# Mutating a nanobody against a GNAT family toxin

The binder covers a surface where an exposed β-strand runs beside an α-helix, with loops closing off one end. This surface belongs to the target, the GNAT family toxin component of a toxin-antitoxin system from Actinomycetes, and the sequence used may be just one domain of it. The binder is a 113-residue nanobody. Every structure and binding outcome here comes from computation, and none is measured.

Target sequence: MADGSLLVWVCRDPESAGGIVGTVSLALARKPNGRHRADLIKLAVHRAARGRGLARALPATAEAAARASGVTLLMLDTATGSQAERVYLADGWTRYGIVPDYAADPGGSLEDCSFFYKQLTDASG

Starting nanobody: DVQLVESGGGLVQPGGSLRLSCAASESSFLGFQAAWYRQGPGEQRELVAVIFFHGFEAYADSVKGRFTISRDNAKNMVYLLMSNLRPEDTAVYYCNRHHYPPWGQGTQVTVSS

Here is the predicted structure of the unmutated complex.
Amino acid sequence: MADGSLLVWVCRDPESAGGIVGTVSLALARKPNGRHRADLIKLAVHRAARGRGLARALPATAEAAARASGVTLLMLDTATGSQAERVYLADGWTRYGIVPDYAADPGGSLEDCSFFYKQLTDASG
Amino acid sequence: DVQLVESGGGLVQPGGSLRLSCAASESSFLGFQAAWYRQGPGEQRELVAVIFFHGFEAYADSVKGRFTISRDNAKNMVYLLMSNLRPEDTAVYYCNRHHYPPWGQGTQVTVSS
């Protein structure tokens, strides 16, 4: 957990009692041949803060942090057909697979997940 | 080549406070988000705080509750108020009005007894 391989950012809205309204994290690869990549762990935006651009801003924040730390390849997965999947497709992520029945929701129903990557280079803006 | 000027660093005791400032041109502030990064000796550059143009703020968990980012649009200034400083906050601090380079010279913060 706290071994330096997980970077966490929390988002607050100072106008709404200052509570946490979103999060994003990067899980850094530990192996020497994987130091250039990280997983973007599921974006979370509080319901009250939706529609104000955070679903794009938080992944962009994680991407900027990854670039600053020398990461050149980001990976993520999300539920197939979700709003998050639509955002990633629109923001230049490449879907490379769909795995059926990959994850269980809180009610125990299985759902498909879409898997994405994004290459980060100094020339990409 | 200097596009942003960071200032306000210095030597401070643990538990102390500092306010860092970032001066930018008026045209470069409009419509951009602003961020503070830091880099300790031998470490990678770490994103510590972001202020979005619509007012949300994001913080690295390691500084949440201790650091506050703010901006003054009229003065085209961005600030980082650091409180309850710890030795591990020792670093060169950089501001950036974009997601990408170039980096300024930074301002050194040293937290030591």

Numbering is sequential along each chain and follows no antibody scheme. In the starting model, the nanobody's CDR2 and the framework after it lie along the target's strand and the loop that follows, from Val8 to Pro14. Other framework residues and CDR3 meet the helix. All mutations are in the nanobody, and each candidate is built from the running best and compared with it.

## Candidate 1: F56L

Phe56 in CDR2 nestles among the target's Cys11, Asp13, Val21, Arg52 and Leu54. With leucine there, the candidate is a poorer predicted binder and is set aside. Leu56 no longer reaches Val21 or Arg52, and the nanobody's His54 loses a hydrogen bond to the Arg52 backbone. Leucine is hydrophobic too, but it probably fills this pocket less completely than a flat ring.

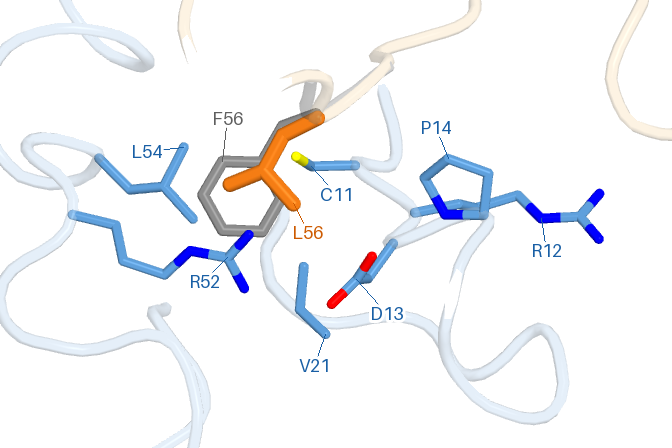
F56L near the target's Cys11, Asp13, Val21, Arg52 and Leu54, with the old side chain gray, the new one orange and target residues blue. Only one of the repeated predictions is pictured each time, with dashes for its possible hydrogen bonds; the text counts only contacts that most of the models share.

## Candidate 2: G55D and E57A

In CDR2, Gly55 grazes the target's Pro14, while Glu57 rests against Pro14 and holds Arg12 through a backbone hydrogen bond and a salt bridge. The candidate is expected to bind about as well as the running best, which stays. Asp55 remains peripheral, and Ala57 keeps only the backbone bond. The salt bridge may matter little, or new nanobody contacts, such as Val50 with the target's Thr61, may offset its loss.

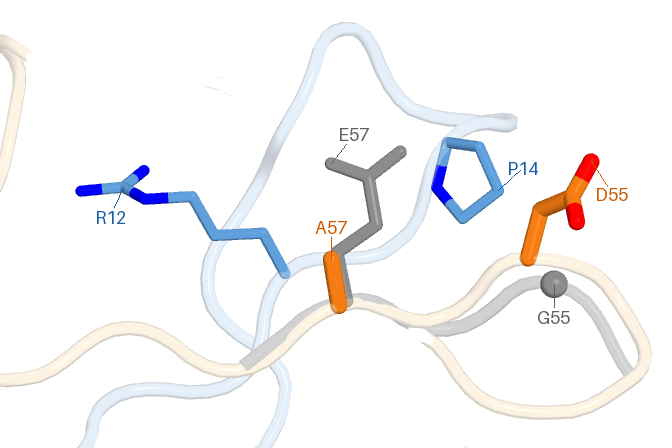
G55D and E57A beside the target's Arg12 and Pro14.

## Candidate 3: A58I

Ala58 in CDR2 touches only the target's Cys11. Isoleucine gives a better predicted binder, and A58I enters the running best. Ile58 reaches Trp9 and Cys11 on the target's strand and Leu58 and Thr61 on its helix. The branched side chain likely fills a hydrophobic groove that alanine leaves partly empty. The gain comes even though the nanobody's His54 loses its hydrogen bond.

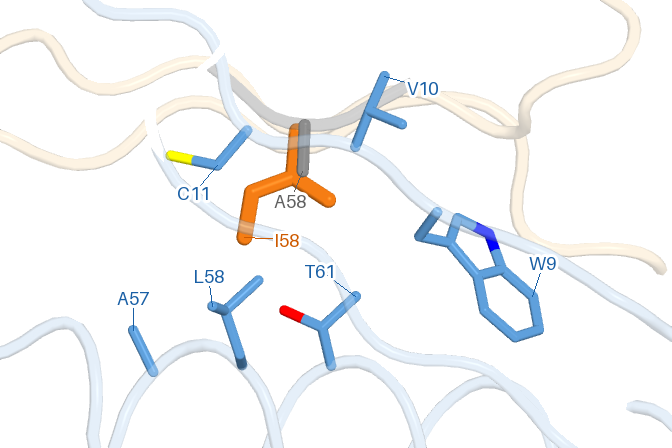
A58I among the target's Trp9, Cys11, Leu58 and Thr61.

## Candidate 4: F56Y and I58Y

Tyrosine replaces both Phe56, in the pocket by the target's Val21 and Leu54, and Ile58, in the groove by Trp9. This candidate is expected to be a much weaker binder. Its placement on the target is too uncertain to read contacts from. The groove may lack room for a ring, or the added hydroxyls may be costly to bury.

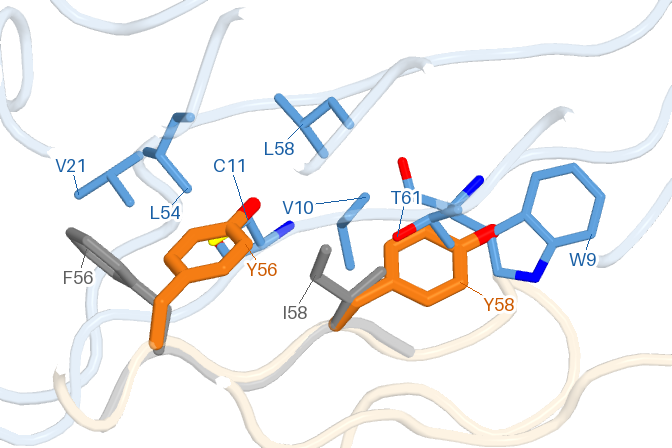
F56Y and I58Y laid onto the earlier design's pose, near the target's Trp9, Cys11, Val21, Leu54 and Leu58.

## Candidate 5: F52Y and F56N

Phe52 in CDR2 leans on the target's Ala57, and Phe56 occupies the pocket nearby. The result is a far poorer predicted binder, with no reliable docking arrangement. A small polar asparagine plausibly suits the pocket badly, although the tyrosine may also contribute.

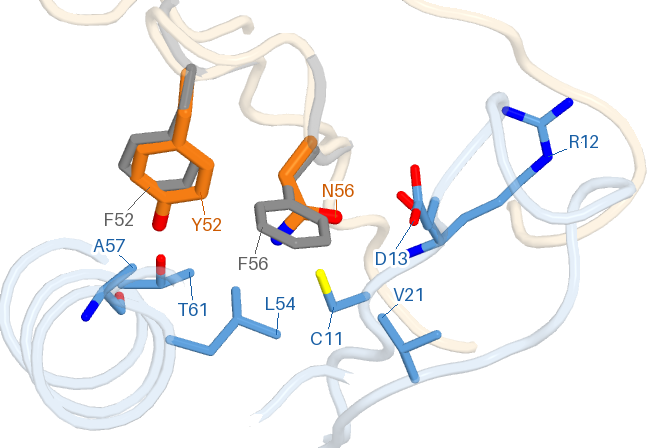
F52Y and F56N laid onto the earlier design's pose, near the target's Cys11, Val21, Leu54 and Ala57.

## Candidate 6: F56Y and H99N

The pocket residue Phe56 changes along with His99 in CDR3, which lies against the target's Arg67 and Ala68. Together the mutations make a poorer predicted binder. Tyr56 hydrogen-bonds to the target's Arg52 but loses Val21. Asn99 keeps the histidine's contacts and adds a hydrogen bond to the target's Ala64 backbone. The new bonds may not repay looser nonpolar packing. Because Tyr56 still docks here, Tyr58 becomes the likelier source of the larger loss in candidate 4.

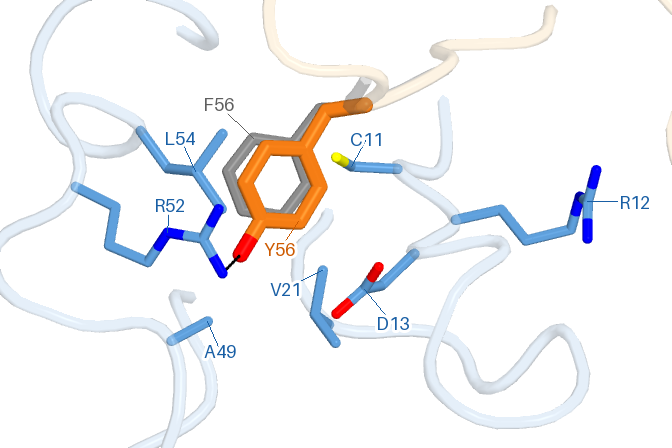
F56Y among the target's Cys11, Asp13, Val21, Arg52 and Leu54.

## Candidate 7: E57F and Y59M

Glu57 pairs with the target's Arg12, while Tyr59, also in CDR2, lies against Arg12 and forms a backbone hydrogen bond with Val10. A much weaker binder is expected from this pair. Phe57 keeps its backbone bond without the salt bridge, Met59 only brushes Val10, and the nanobody shifts. Its Tyr37, Gln44 and Arg45 leave the target's Ala68 and Ser69. Loosening the strand pairing may unseat the framework as well.

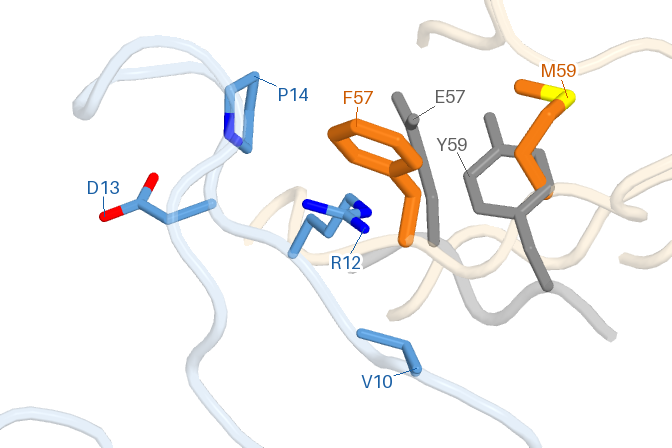
E57F and Y59M beside the target's Val10, Arg12 and Pro14.

## Candidate 8: I58Y and H99E

Ile58 fills the groove, and His99 sits by the target's Arg67 and Ala68. The candidate is a far poorer predicted binder, and the model cannot place it dependably. Tyr58 is shared with candidate 4, which again suggests crowding in the groove, though the effect of Glu99 is not isolated.

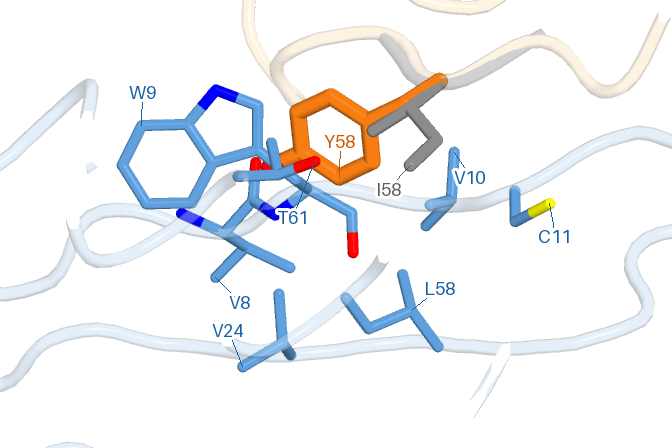
I58Y laid onto the earlier design's pose, near the target's Trp9, Cys11, Leu58 and Thr61.

## Candidate 9: G55F and F56D

Gly55 skims the target's Arg12 and Pro14, next to Phe56 in the pocket. With both changed, the nanobody is expected to be a much weaker binder. No trustworthy complex emerges. Asp56 would put a negative charge near the target's Val21, Leu54 and Asp13, a likely penalty whatever Phe55 does.

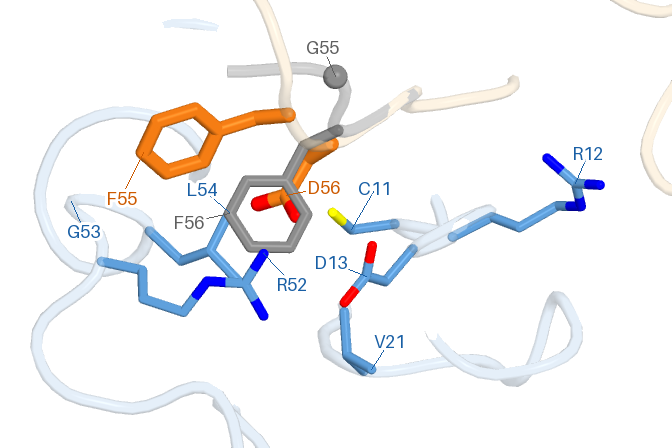
G55F and F56D laid onto the earlier design's pose, near the target's Asp13, Val21, Arg52 and Leu54.

## Candidate 10: G55F and Y100V

The lightly engaged Gly55 changes together with Tyr100 in CDR3, which hydrogen-bonds to the target's Arg67 and lies against Arg67 and Ala123. This is a poorer predicted binder. Val100 makes no lasting contact, Phe55 only skirts the target's loops, and Phe56 slips away from the target's Val21. Losing the tyrosine's reach or disturbing the CDR2 turn could each account for the decline.

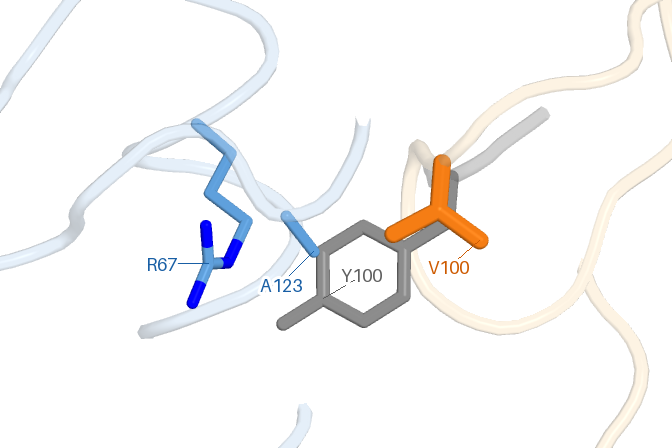
Y100V beside the target's Arg67 and Ala123.

## Candidate 11: F56H and E57L

These mutations replace the pocket's Phe56 and Glu57, the partner of the target's Arg12. They yield a far poorer predicted binder whose position is unresolved. Histidine retains a ring but is smaller and more polar, which may be a mismatch for the pocket. Leucine also removes the charge facing Arg12.

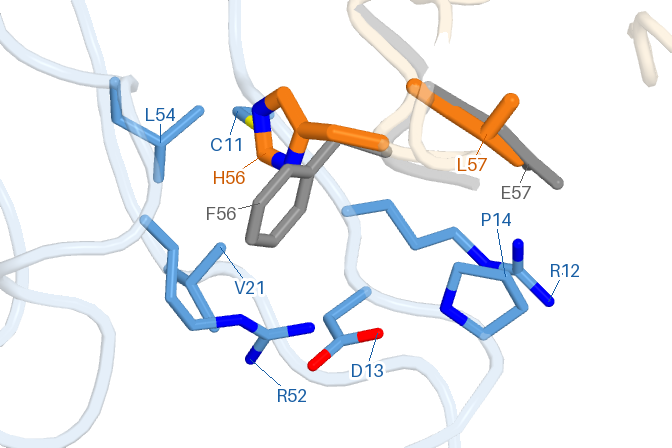
F56H and E57L laid onto the earlier design's pose, near the target's Arg12, Val21, Arg52 and Leu54.

## Candidate 12: I58F and Y59M

Ile58 sits in the groove, and Tyr59 lies along the target's Val10 and Arg12. The candidate is expected to be a much weaker binder, and it finds no convincing fit. Phenylalanine could crowd the groove even without a hydroxyl, but Met59 also accompanies a large loss in candidate 7, so the cause is open.

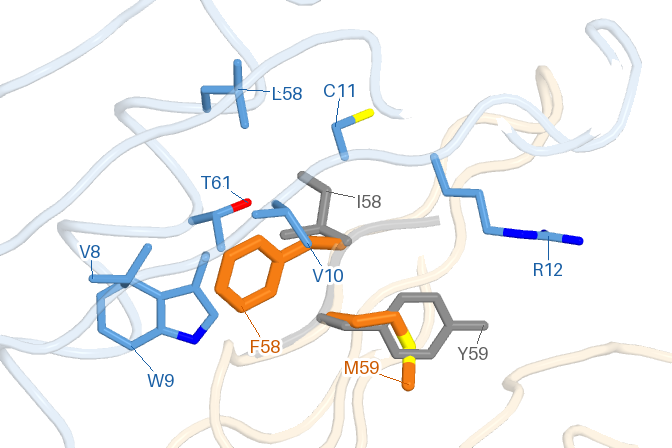
I58F and Y59M laid onto the earlier design's pose, near the target's Trp9, Val10, Arg12 and Leu58.

## Candidate 13: F56M and E57Y

Phe56 contacts the target's Cys11 and the rest of the pocket, while Glu57 forms the salt bridge to Arg12. Their replacement produces a far poorer predicted binder. Met56 loses Cys11, and Tyr57 lies against Arg12 and Pro14 with its backbone bond intact. The nanobody's Lys64 now sits near Arg12, with no glutamate to soften the likely repulsion. Framework contacts with the target's Trp9 backbone and Ala68 also disappear.

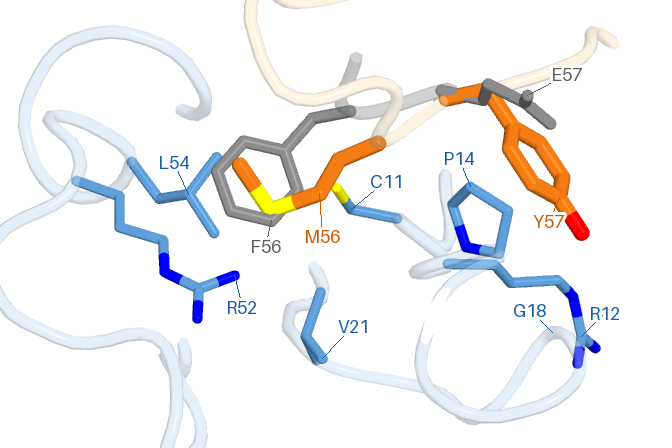
F56M and E57Y near the target's Cys11, Arg12, Pro14, Val21 and Leu54.

## Candidate 14: G55A and F56E

Gly55, at the interface's edge, gains a methyl group, and the pocket's Phe56 becomes glutamate. The expectation is a much weaker binder, with no settled orientation on the target. As with aspartate, burying a carboxylate is probably costly despite the target's nearby Arg52.

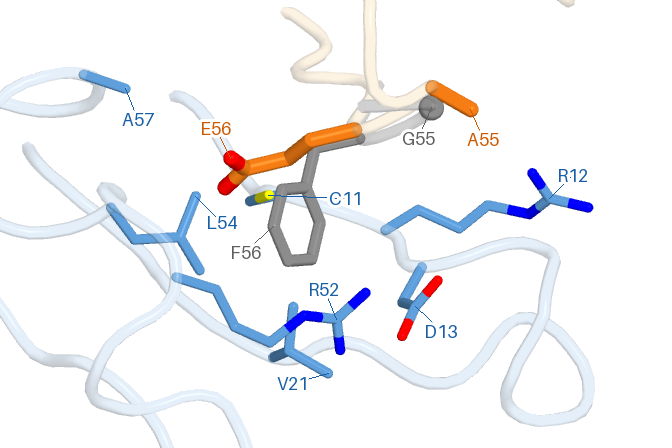
G55A and F56E laid onto the earlier design's pose, near the target's Asp13, Val21, Arg52 and Leu54.

## Candidate 15: G55S

Gly55 has only glancing contact with the target's Arg12 and Pro14. Serine makes neither a better nor a poorer predicted binder, so glycine stays. Ser55 just brushes the target's Pro14 and Glu15. This position seems exposed enough to accept a small polar group without profiting from it.

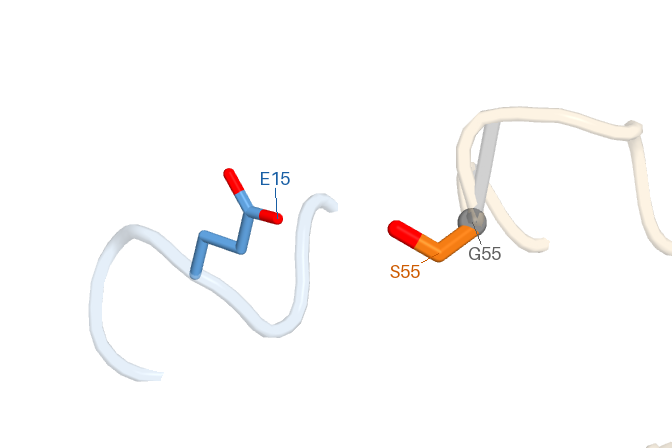
G55S beside the target's Glu15.

## Candidate 16: E57D and P101Y

Glu57 bridges to the target's Arg12, and Pro101 in CDR3 lightly meets Ala123. The candidate is expected to be a weaker binder. Asp57 keeps the backbone bond but loses the salt bridge, and Tyr101 finds no steady partner. The nanobody's His99 and Tyr100 also stop resting against the target's Arg67. Since candidate 2 tolerates losing the bridge, a disturbed CDR3 may be the larger factor.

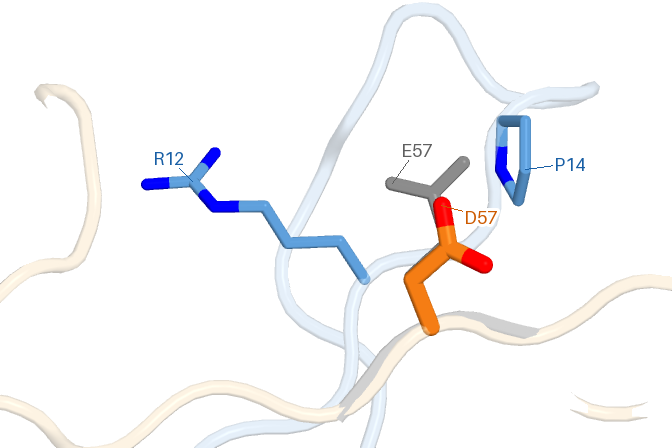
E57D beside the target's Arg12 and Pro14.

## Candidate 17: F56Y and I58T

Phe56 in the pocket and Ile58 in the groove each give way to a residue bearing a hydroxyl. A far poorer predicted binder results, and its docking is uncertain. Tyr56 can dock when Ile58 is present, as in candidate 6, so the shorter, polar threonine probably adds to the loss by underfilling the groove.

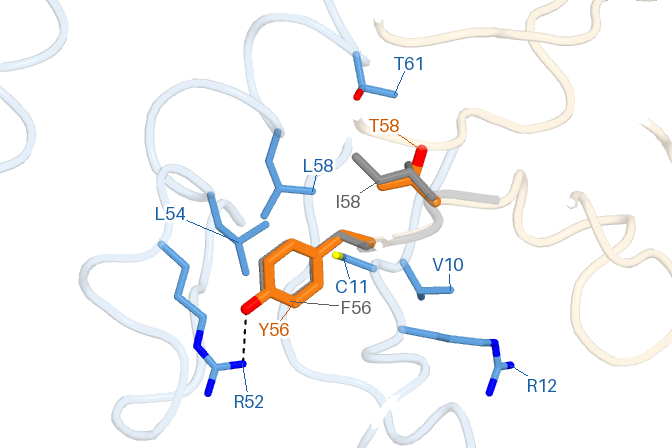
F56Y and I58T laid onto the earlier design's pose, near the target's Cys11, Leu54, Leu58 and Thr61.

## Candidate 18: H98L and H99N

In CDR3, His98 has no persistent target contact, while His99 touches the target's Arg67 and Ala68. This candidate is expected to be a stronger binder, and both mutations join A58I in the running best. Leu98 settles on the target's Ala60 and Ala64, and Asn99 meets Ala64 and Arg67. The nanobody's Gln44 gains a hydrogen bond to the target's Ser69 backbone. Covering the helix's alanines with leucine is a plausible benefit, but neither mutation is tested alone.

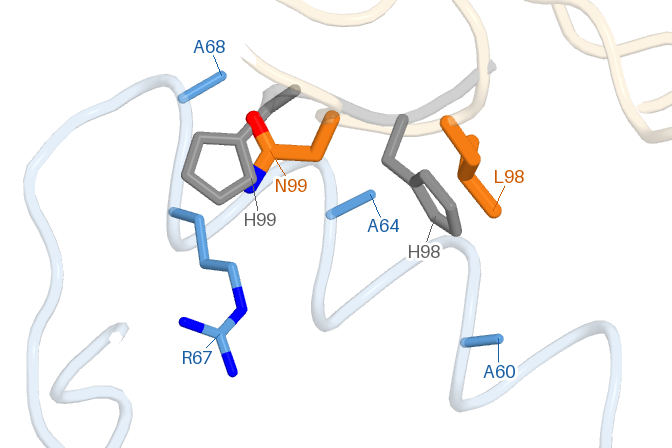
H98L and H99N beside the target's Ala60, Ala64, Arg67 and Ala68.

## Candidate 19: F52L and P101T

Phe52 rests on the target's Ala57, and Pro101 now has no stable contact. The pair gives a better predicted binder, and both mutations are kept. Leu52 still touches Ala57, and Thr101 grazes the target's Ala123. Asn99 gains a hydrogen bond to the target's Arg67, while Gln44 loses its bond to Ser69. These modest changes do not clearly explain the gain or show which mutation supplies it.

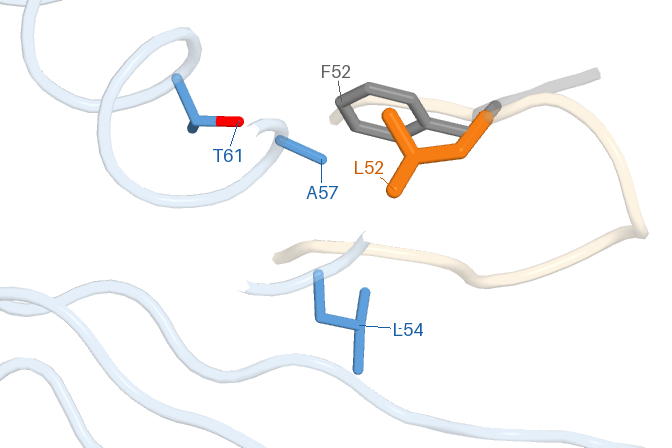
F52L near the target's Leu54, Ala57 and Thr61.

## The resulting design

Candidate 19 is the overall best, carrying F52L, A58I, H98L, H99N and P101T. It is a far better predicted binder than the starting nanobody, and its interface is modelled with confidence.

Final nanobody: DVQLVESGGGLVQPGGSLRLSCAASESSFLGFQAAWYRQGPGEQRELVAVILFHGFEIYADSVKGRFTISRDNAKNMVYLLMSNLRPEDTAVYYCNRLNYTPWGQGTQVTVSS

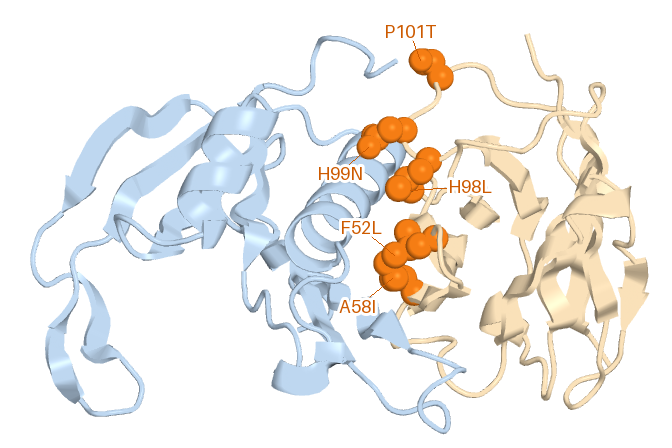
The whole final complex, with the target pale blue, the binder pale orange and the side chains that differ from the start as orange spheres.

## What this target wants from a binder

The predictions favor hydrophobic side chains of the proper size between the target's strand and helix. Binder position 56 does best as phenylalanine, spanning the target's Cys11, Val21 and Leu54. Every candidate that replaces it fares worse, though only leucine is tested alone. At binder position 58, isoleucine suits the groove by the target's Trp9 and Leu58, and candidates with a ring or threonine there fare much worse.

Along the strand, the models favor preserving the backbone hydrogen bonds from the binder's Leu47, Glu57, Tyr59 and Asp61. The evidence for Glu57's salt bridge is mixed, and binder position 55 tolerates serine without gain. On the helix, the favored combination places the binder's Leu52 and Leu98 over alanines, with Asn99 hydrogen-bonding to the target's Arg67 and Ala60 backbone.

The predictions argue against polar or charged residues at binder position 56, bulky rings at 58, and changes that loosen the strand pairing or pull the framework away from the target's Ala68 and Ser69.